# A nanobody against an L-shaped tail fiber protein

The target was the L-shaped tail fiber protein of an unclassified Yonginvirus.

Target sequence: MSILQHSKGATFNYVFDIPDTIGNGFFRKWKATAQIRKANNNLPSGMIAQLQCYWTNESTTKQLVLSHDLTDNWPVGLAEFDVLFESVDGQSMRSSIMPVQIVRGVTQR

Starting nanobody, numbered sequentially along the chain: EVQLVESGGGLVQPGGSLRLSCAASGVISSDDLAGWFRQAPGKGREFVATHARFGGRGRTNYADSVKGRFTISRDNAGNSVYLQMNSLRAEDTAVYYCLFVPLRGLLSPDLKEYWGQGTQVTVSS

Backbone model:
Amino acid sequence: MSILQHSKGATFNYVFDIPDTIGNGFFRKWKATAQIRKANNNLPSGMIAQLQCYWTNESTTKQLVLSHDLTDNWPVGLAEFDVLFESVDGQSMRSSIMPVQIVRGVTQR
Amino acid sequence: EVQLVESGGGLVQPGGSLRLSCAASGVISSDDLAGWFRQAPGKGREFVATHARFGGRGRTNYADSVKGRFTISRDNAGNSVYLQMNSLRAEDTAVYYCLFVPLRGLLSPDLKEYWGQGTQVTVSS
């Protein structure tokens, strides 16, 4: 069992790989959105950030990059994120929930 | 559980045609991806063609190397997928594997993939 770690204050960056059987353009023209939240918290106060989402190659839709530049104010503790994919005709799919442990940084600016 | 039976492989001369069939038995999701991958000797498994069934709509996708020569189709009633292969070339020689992937609104790294045992296609001059 492994849980992602993120040091608050660093750029958050995660590459979500679509399985090879699907990552052959399946998500072309789909909208991908992602949020990171305090674990098990769907209240507005649980929202940590809206993540940027973009494909490294929009033709293959194989690798989706999730990122957020400013994480200095992220709360230490267990958080989680997922991806919501929405098609132009109103269909949706979700990734698995990805847990992440947010930890403090030691080196200060 | 889903069981897949492929058929239609064989030996054919360049320029010839074959039709591969894959019949799925068992319960398959109403939304799924079905298709064909192939593996030539000493090479990795490569994408050939898929047909995604999602929200009642079909979407096909083909590898560049087979576009215009291969056609994927499905029998909605029988849970079967077919690959019509025309204008065959020596480089199409491979074991062809059918694939079914249920897509019931959840995408994860442990997505369940059902593979056939493969059918040999040999294109020999």

Every structure and outcome here reflects a computed view of the interface, not a laboratory measurement.

## 1. G55I and L103F

With G55I and L103F, predicted binding went sharply downward. In the starting nanobody, G55 grazed target Q91 and L103 rested on target F26. Both changes added bulk, but the candidate could not be placed reliably, so contacts offered no explanation.

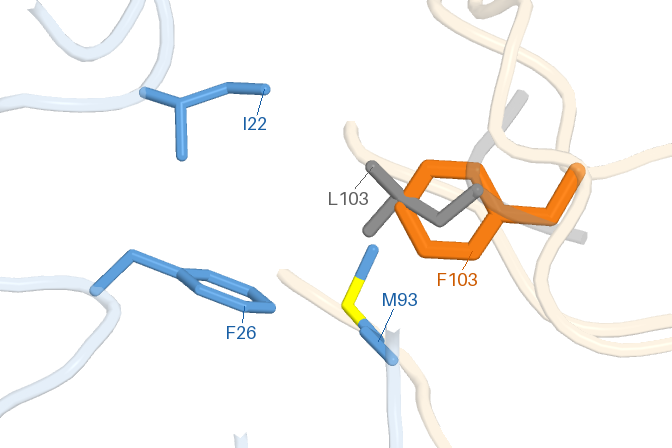
L103F overlaid on the earlier pose, with the old side chain gray, the new one orange, and target I22, F26 and M93 blue. Throughout, dashed lines are the polar contacts of just the one model drawn; the description keeps to bonds found in a majority of the models.

## 2. L99F and E113Q

I'd call L99F with E113Q a winner for predicted binding. The new ring lay against target T21, as the leucine had, while glutamine kept the hydrogen bond to T21 without carrying a charge. Binder V101 also reached T21. A neutral amide may have suited this greasy cluster, though neither change was isolated. This candidate became the parent sequence for further changes.

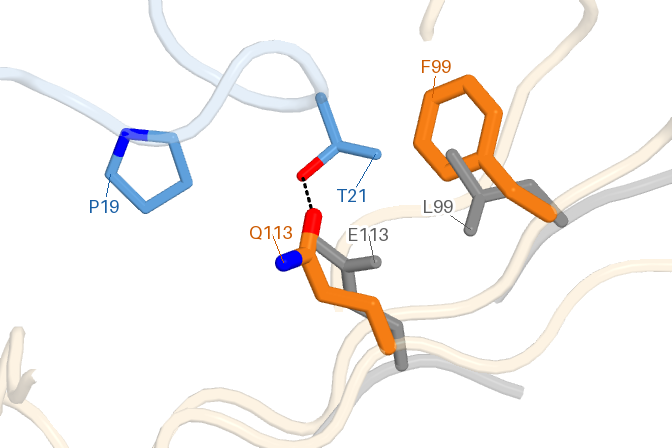
E113Q and L99F beside target P19 and T21.

## 3. G105L and Q113F

In the G105L and Q113F candidate, modelled recognition was far poorer. Binder G105 had shared a backbone hydrogen bond with target R94, and Q113 had bonded to target T21, which a phenylalanine side chain cannot do. No dependable pose emerged, leaving the cause uncertain.

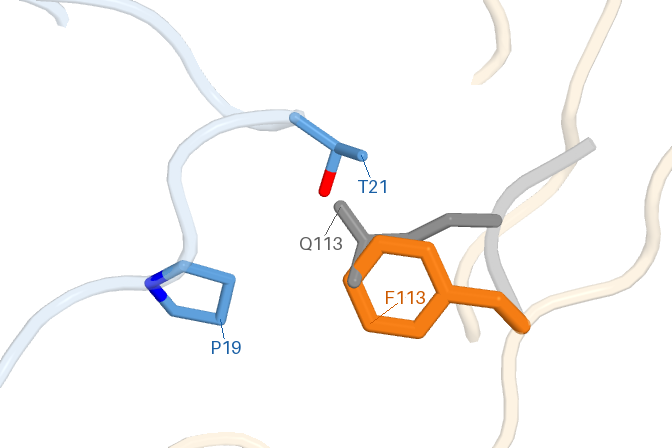
Q113F near target P19 and T21.

## 4. L33P and Q113E

L33P and Q113E left the nanobody a weaker predicted binder. In CDR1, proline retained target F26 and added I22, while the glutamate still bonded to target T21 and reached P19. Elsewhere, binder G105 lost its bond to target R94. Backbone strain or the restored charge may have outweighed the added packing.

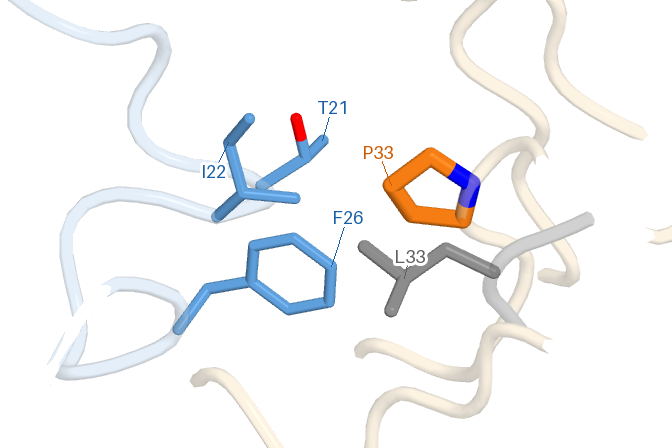
L33P with target T21, I22 and F26.

## 5. S108A

On introducing S108A, we saw steady predicted binding. Serine and alanine both merely brushed target S96, so this CDR3 hydroxyl apparently contributed little in that pose. The parent sequence kept its serine.

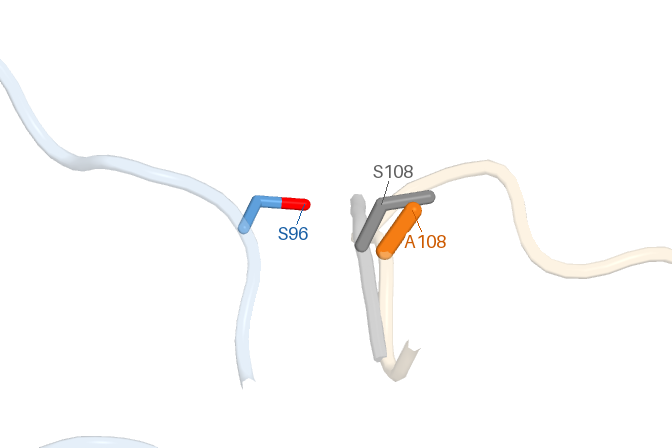
S108A next to target S96.

## 6. G55Q

Owing to G55Q, the modelled complex strengthened. Where glycine had hardly reached target Q91, glutamine lay against it and hydrogen-bonded to the backbone of target S92. Nearby in CDR2, F54 and R59 gained packing against target F26. A long polar side chain seemed well matched to this target strand, and G55Q entered the parent sequence.

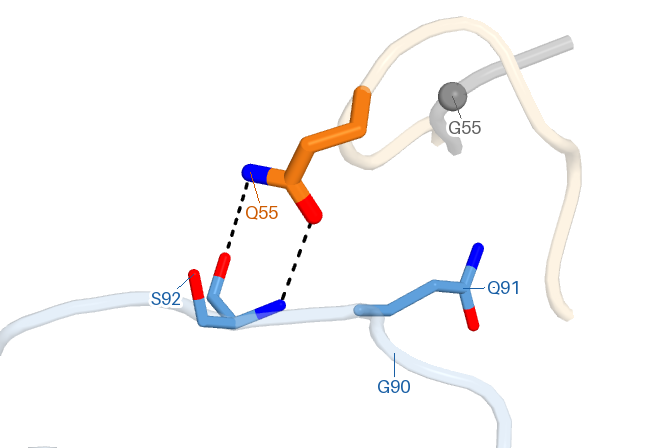
G55Q alongside target G90, Q91 and S92.

## 7. G58A and F99V

With G58A and F99V, predicted binding moved upward. Alanine, like glycine, only skimmed target Q91, and valine maintained the packing on target T21. The gains lay elsewhere: binder Q55 added a bond to target S92, and binder R59 traded target D89 and Q91 for backbone bonds to F26 and R28. Either change might have resettled CDR2, and both were carried forward.

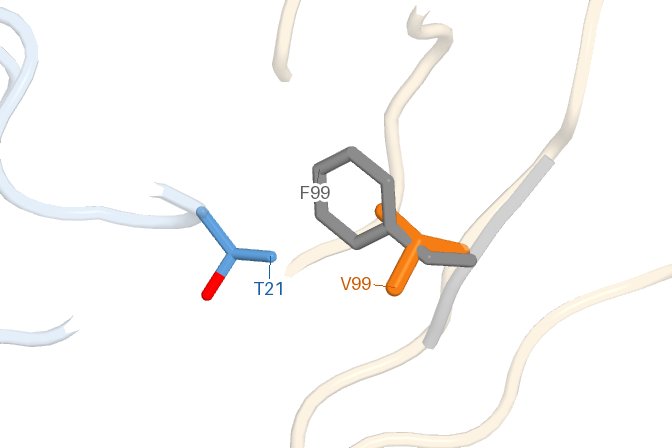
F99V against target T21.

## 8. R57G

I'd call R57G a heavy loser for predicted binding. This CDR2 arginine had formed a salt bridge with target D89, bonded to its backbone and leaned on D89 and Q91. Glycine preserved only the bond from its own backbone to target Q91, and neighbouring binder Q55 loosened too. Both reach and charge probably mattered.

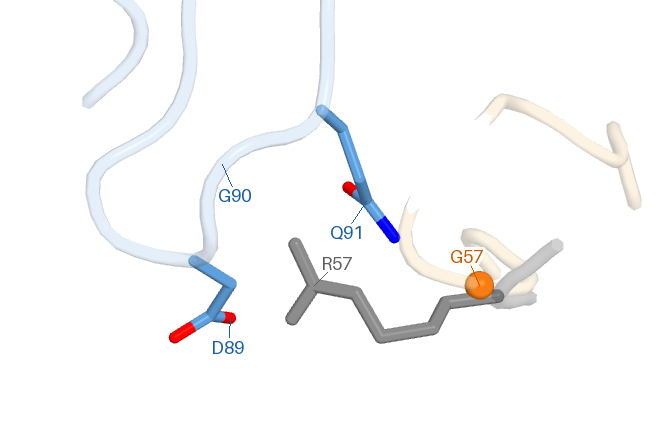
R57G facing target D89, G90 and Q91.

## 9. T50I and R104Q

In the T50I and R104Q candidate, computed recognition was much poorer. Binder position 50 remained marginal to target T21 and N24, while position 104 lost its backbone pairing with target S96. Binder L33 and F54 also left target F26. Since glutamine has the same backbone groups as arginine, I suspect the loops shifted.

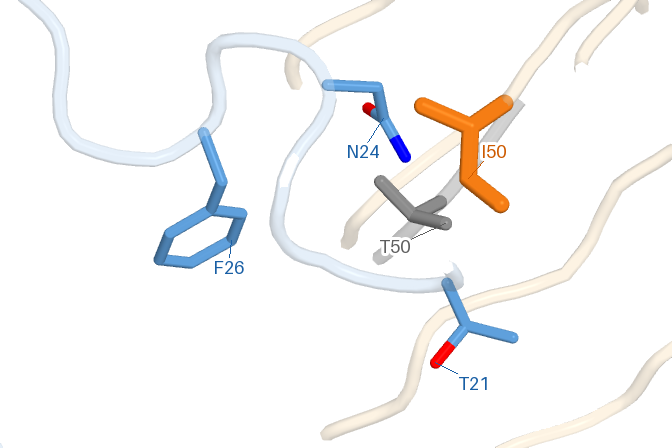
T50I near target T21, N24 and F26.

## 10. F54M and L106D

F54M and L106D left a far weaker binder in the prediction. Methionine held target Q91 and M93 but lost the aromatic pair F26 and W30. In CDR3, L106 had nestled among target I18, F27, F85, M93 and S95, whereas aspartate only grazed R94. That largely hydrophobic patch would probably disfavor a carboxylate, though either loss could have been costly.

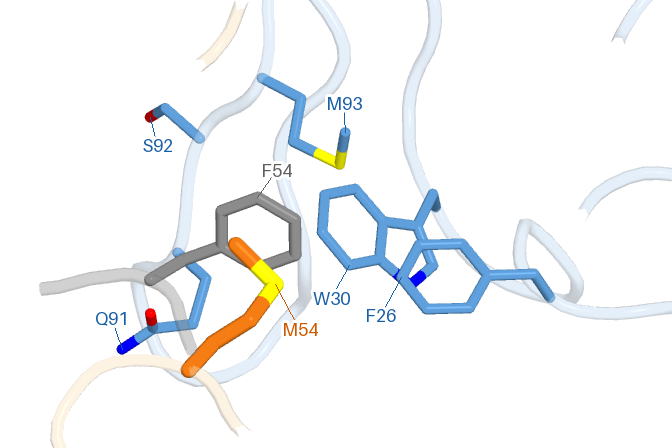
F54M among target F26, W30, Q91, S92 and M93.

## 11. Q55N and Q113E

On introducing Q55N and Q113E, we saw much looser predicted binding. The shorter amide bonded to the backbone of target G90, giving up Q91 and S92. The glutamate kept its bond to target T21. Lost reach, added charge or both could have been responsible.

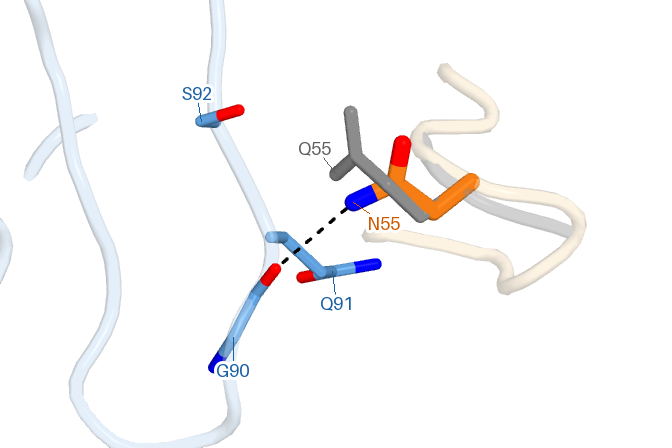
Q55N beside target G90, Q91 and S92.

## 12. L33V

Owing to L33V, the computed complex weakened greatly. Leucine had spanned target I22 and F26, but valine reached only I22. Binder R59 also lost its hold on target F26, suggesting that the longer side chain helped organize the packing around that ring.

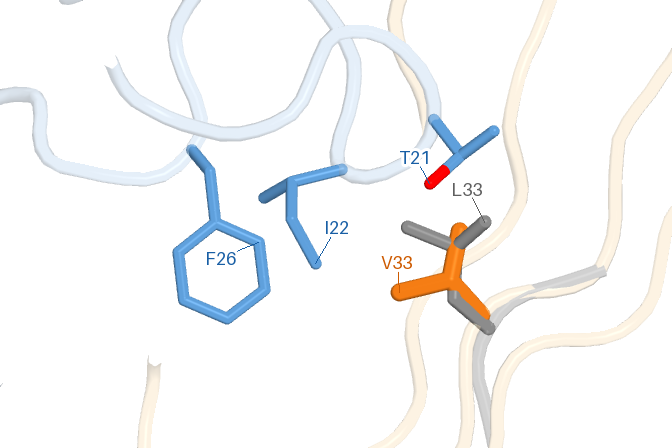
L33V with target T21, I22 and F26, the old binder overlaid on the new pose.

## 13. F54I and R57G

With F54I and R57G, predicted binding fell steeply. Isoleucine retained target W30, Q91 and M93 but missed F26, and glycine again removed the salt bridge from binder position 57 to target D89. R57G alone had already done comparable harm, so the isoleucine's share was unclear.

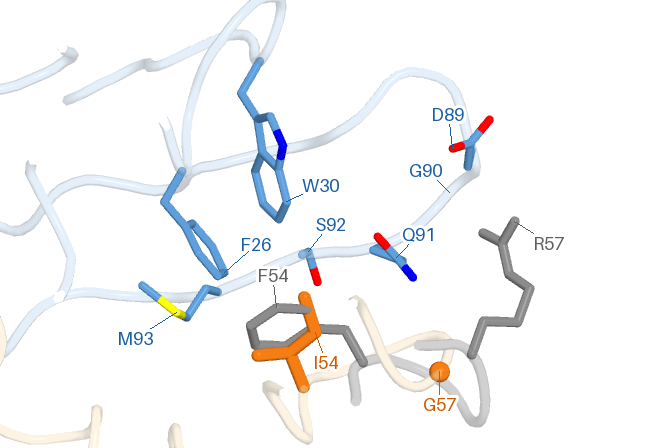
F54I and R57G near target F26, W30, D89, Q91 and M93.

## 14. L107Y and S108R

I'd call L107Y with S108R a major loss for predicted binding. The CDR3 leucine had touched target F16, V83, S95 and M98, of which tyrosine kept only F16. Binder position 108 lost its backbone bond to target S96. The larger residues perhaps kept the loop from lying close.

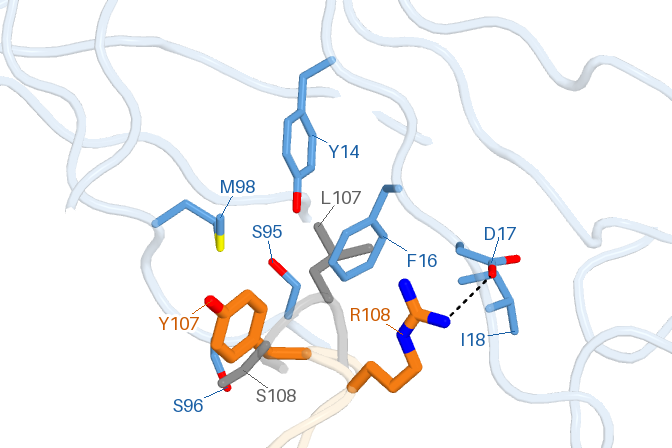
L107Y and S108R near target F16, S95, S96 and M98.

## 15. S108W and Q113N

In the S108W and Q113N candidate, predicted recognition was far poorer. Tryptophan preserved the backbone bond to target S96 and added packing on F16, I18, F85 and S95, while asparagine still bonded to target T21. Those contacts did not explain the result. In CDR2, however, F54, Q55 and R57 each lost an interaction, hinting at a cost across the interface.

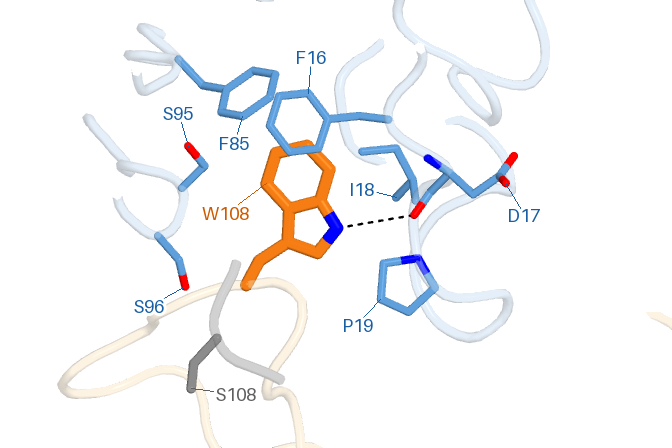
S108W among target F16, I18, F85, S95 and S96, the old binder overlaid on the new pose.

## 16. F54N and L103I

F54N and L103I left the nanobody a much weaker predicted binder. Asparagine kept target M93 and the backbone bond to Q91 but surrendered packing on F26, W30 and Q91. Isoleucine retained target M93 and lost I22. Both changes thinned the hydrophobic contact, a plausible reason for the drop.

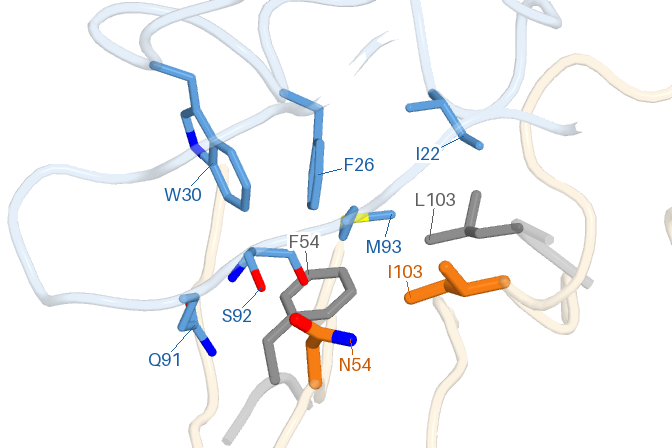
F54N and L103I with target I22, F26, W30, Q91 and M93.

## 17. R59G

On introducing R59G, we saw looser modelled binding. The arginine had lain against target F26 and W30 and bonded to the backbones of F26 and R28. Glycine made no lasting contact, and new CDR3 contacts apparently did not make up the difference.

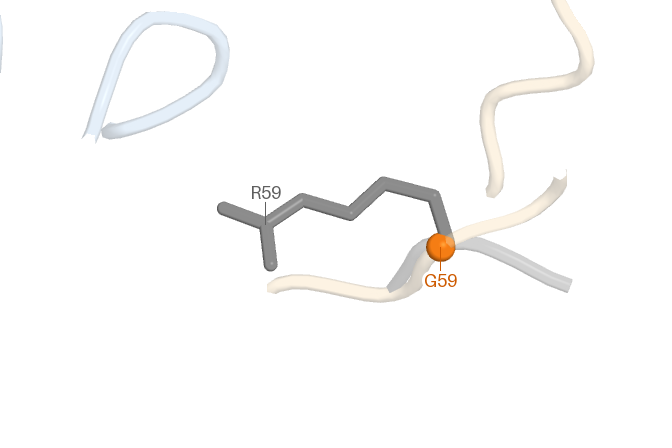
R59G, the old binder overlaid on the new pose, with no target residue near enough to draw.

## 18. G105D and L106Y

After G105D and L106Y, the predicted complex stayed about as strong as before. Glycine had only brushed target S96, whereas aspartate paired its backbone with target R94. Tyrosine also lay against R94, abandoning the leucine's hydrophobic patch and bonds to target S96. Binder L103 and L107 reached target F26 and M93 respectively, perhaps compensating. Neither change was kept.

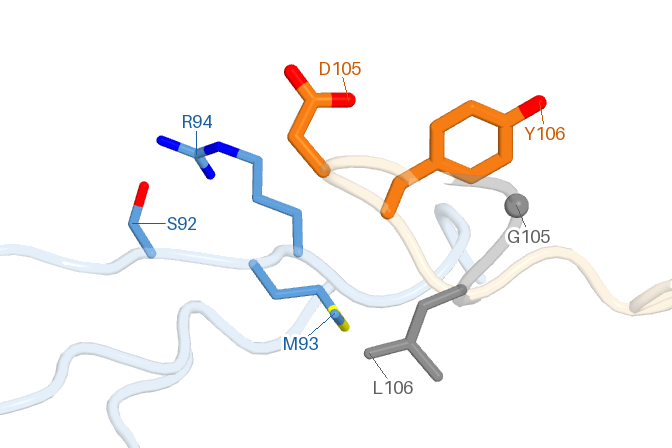
L106Y and G105D near target S92, M93 and R94, the old binder overlaid on the new pose.

## The resulting design

Candidate 7 was the best overall, differing from the start by G55Q, G58A, L99V and E113Q. Its predicted binding was far better, and its interface was modelled with confidence.

Final sequence: EVQLVESGGGLVQPGGSLRLSCAASGVISSDDLAGWFRQAPGKGREFVATHARFQGRARTNYADSVKGRFTISRDNAGNSVYLQMNSLRAEDTAVYYCVFVPLRGLLSPDLKQYWGQGTQVTVSS

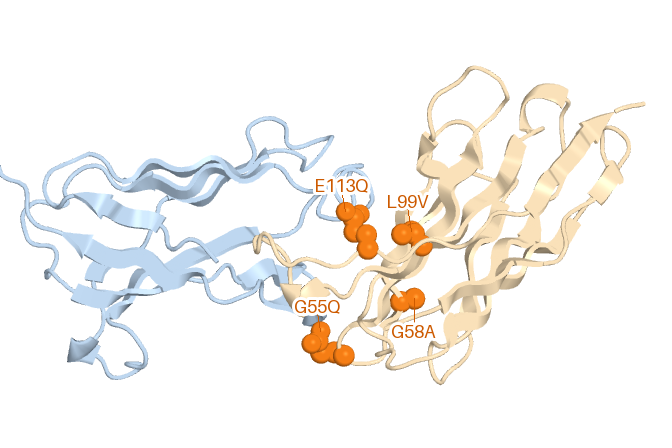
The final complex, target pale blue and binder pale orange, with side chains that differ from the start as orange spheres.

## What this target wants

The predictions favored substantial hydrophobic side chains around target I22, F26, W30 and M93, supplied by binder L33, F54 and L103. The evidence was most direct for L33, since the other two never changed alone. CDR2 also did best with long polar residues: Q55 for target Q91 and S92, R57 for target D89, and R59 for the target backbone at F26 and R28.

Around target T21, the favored combination was binder V99 and a neutral Q113, alongside F37, V101 and W115. Binder L106 and L107 covered the hydrophobic surface around target F16, F27 and F85, while the CDR3 backbone bonded to target S96. That arrangement had some latitude, as tyrosine at binder position 106 was tolerated together with D105.

The predictions argued against shortening binder L33, R57 or R59 and, from paired changes only, against shortening Q55, removing the F54 ring, or placing an acid at 106 or bulk at 107 and 108. They favored new contacts that left the CDR2 grip on the target intact.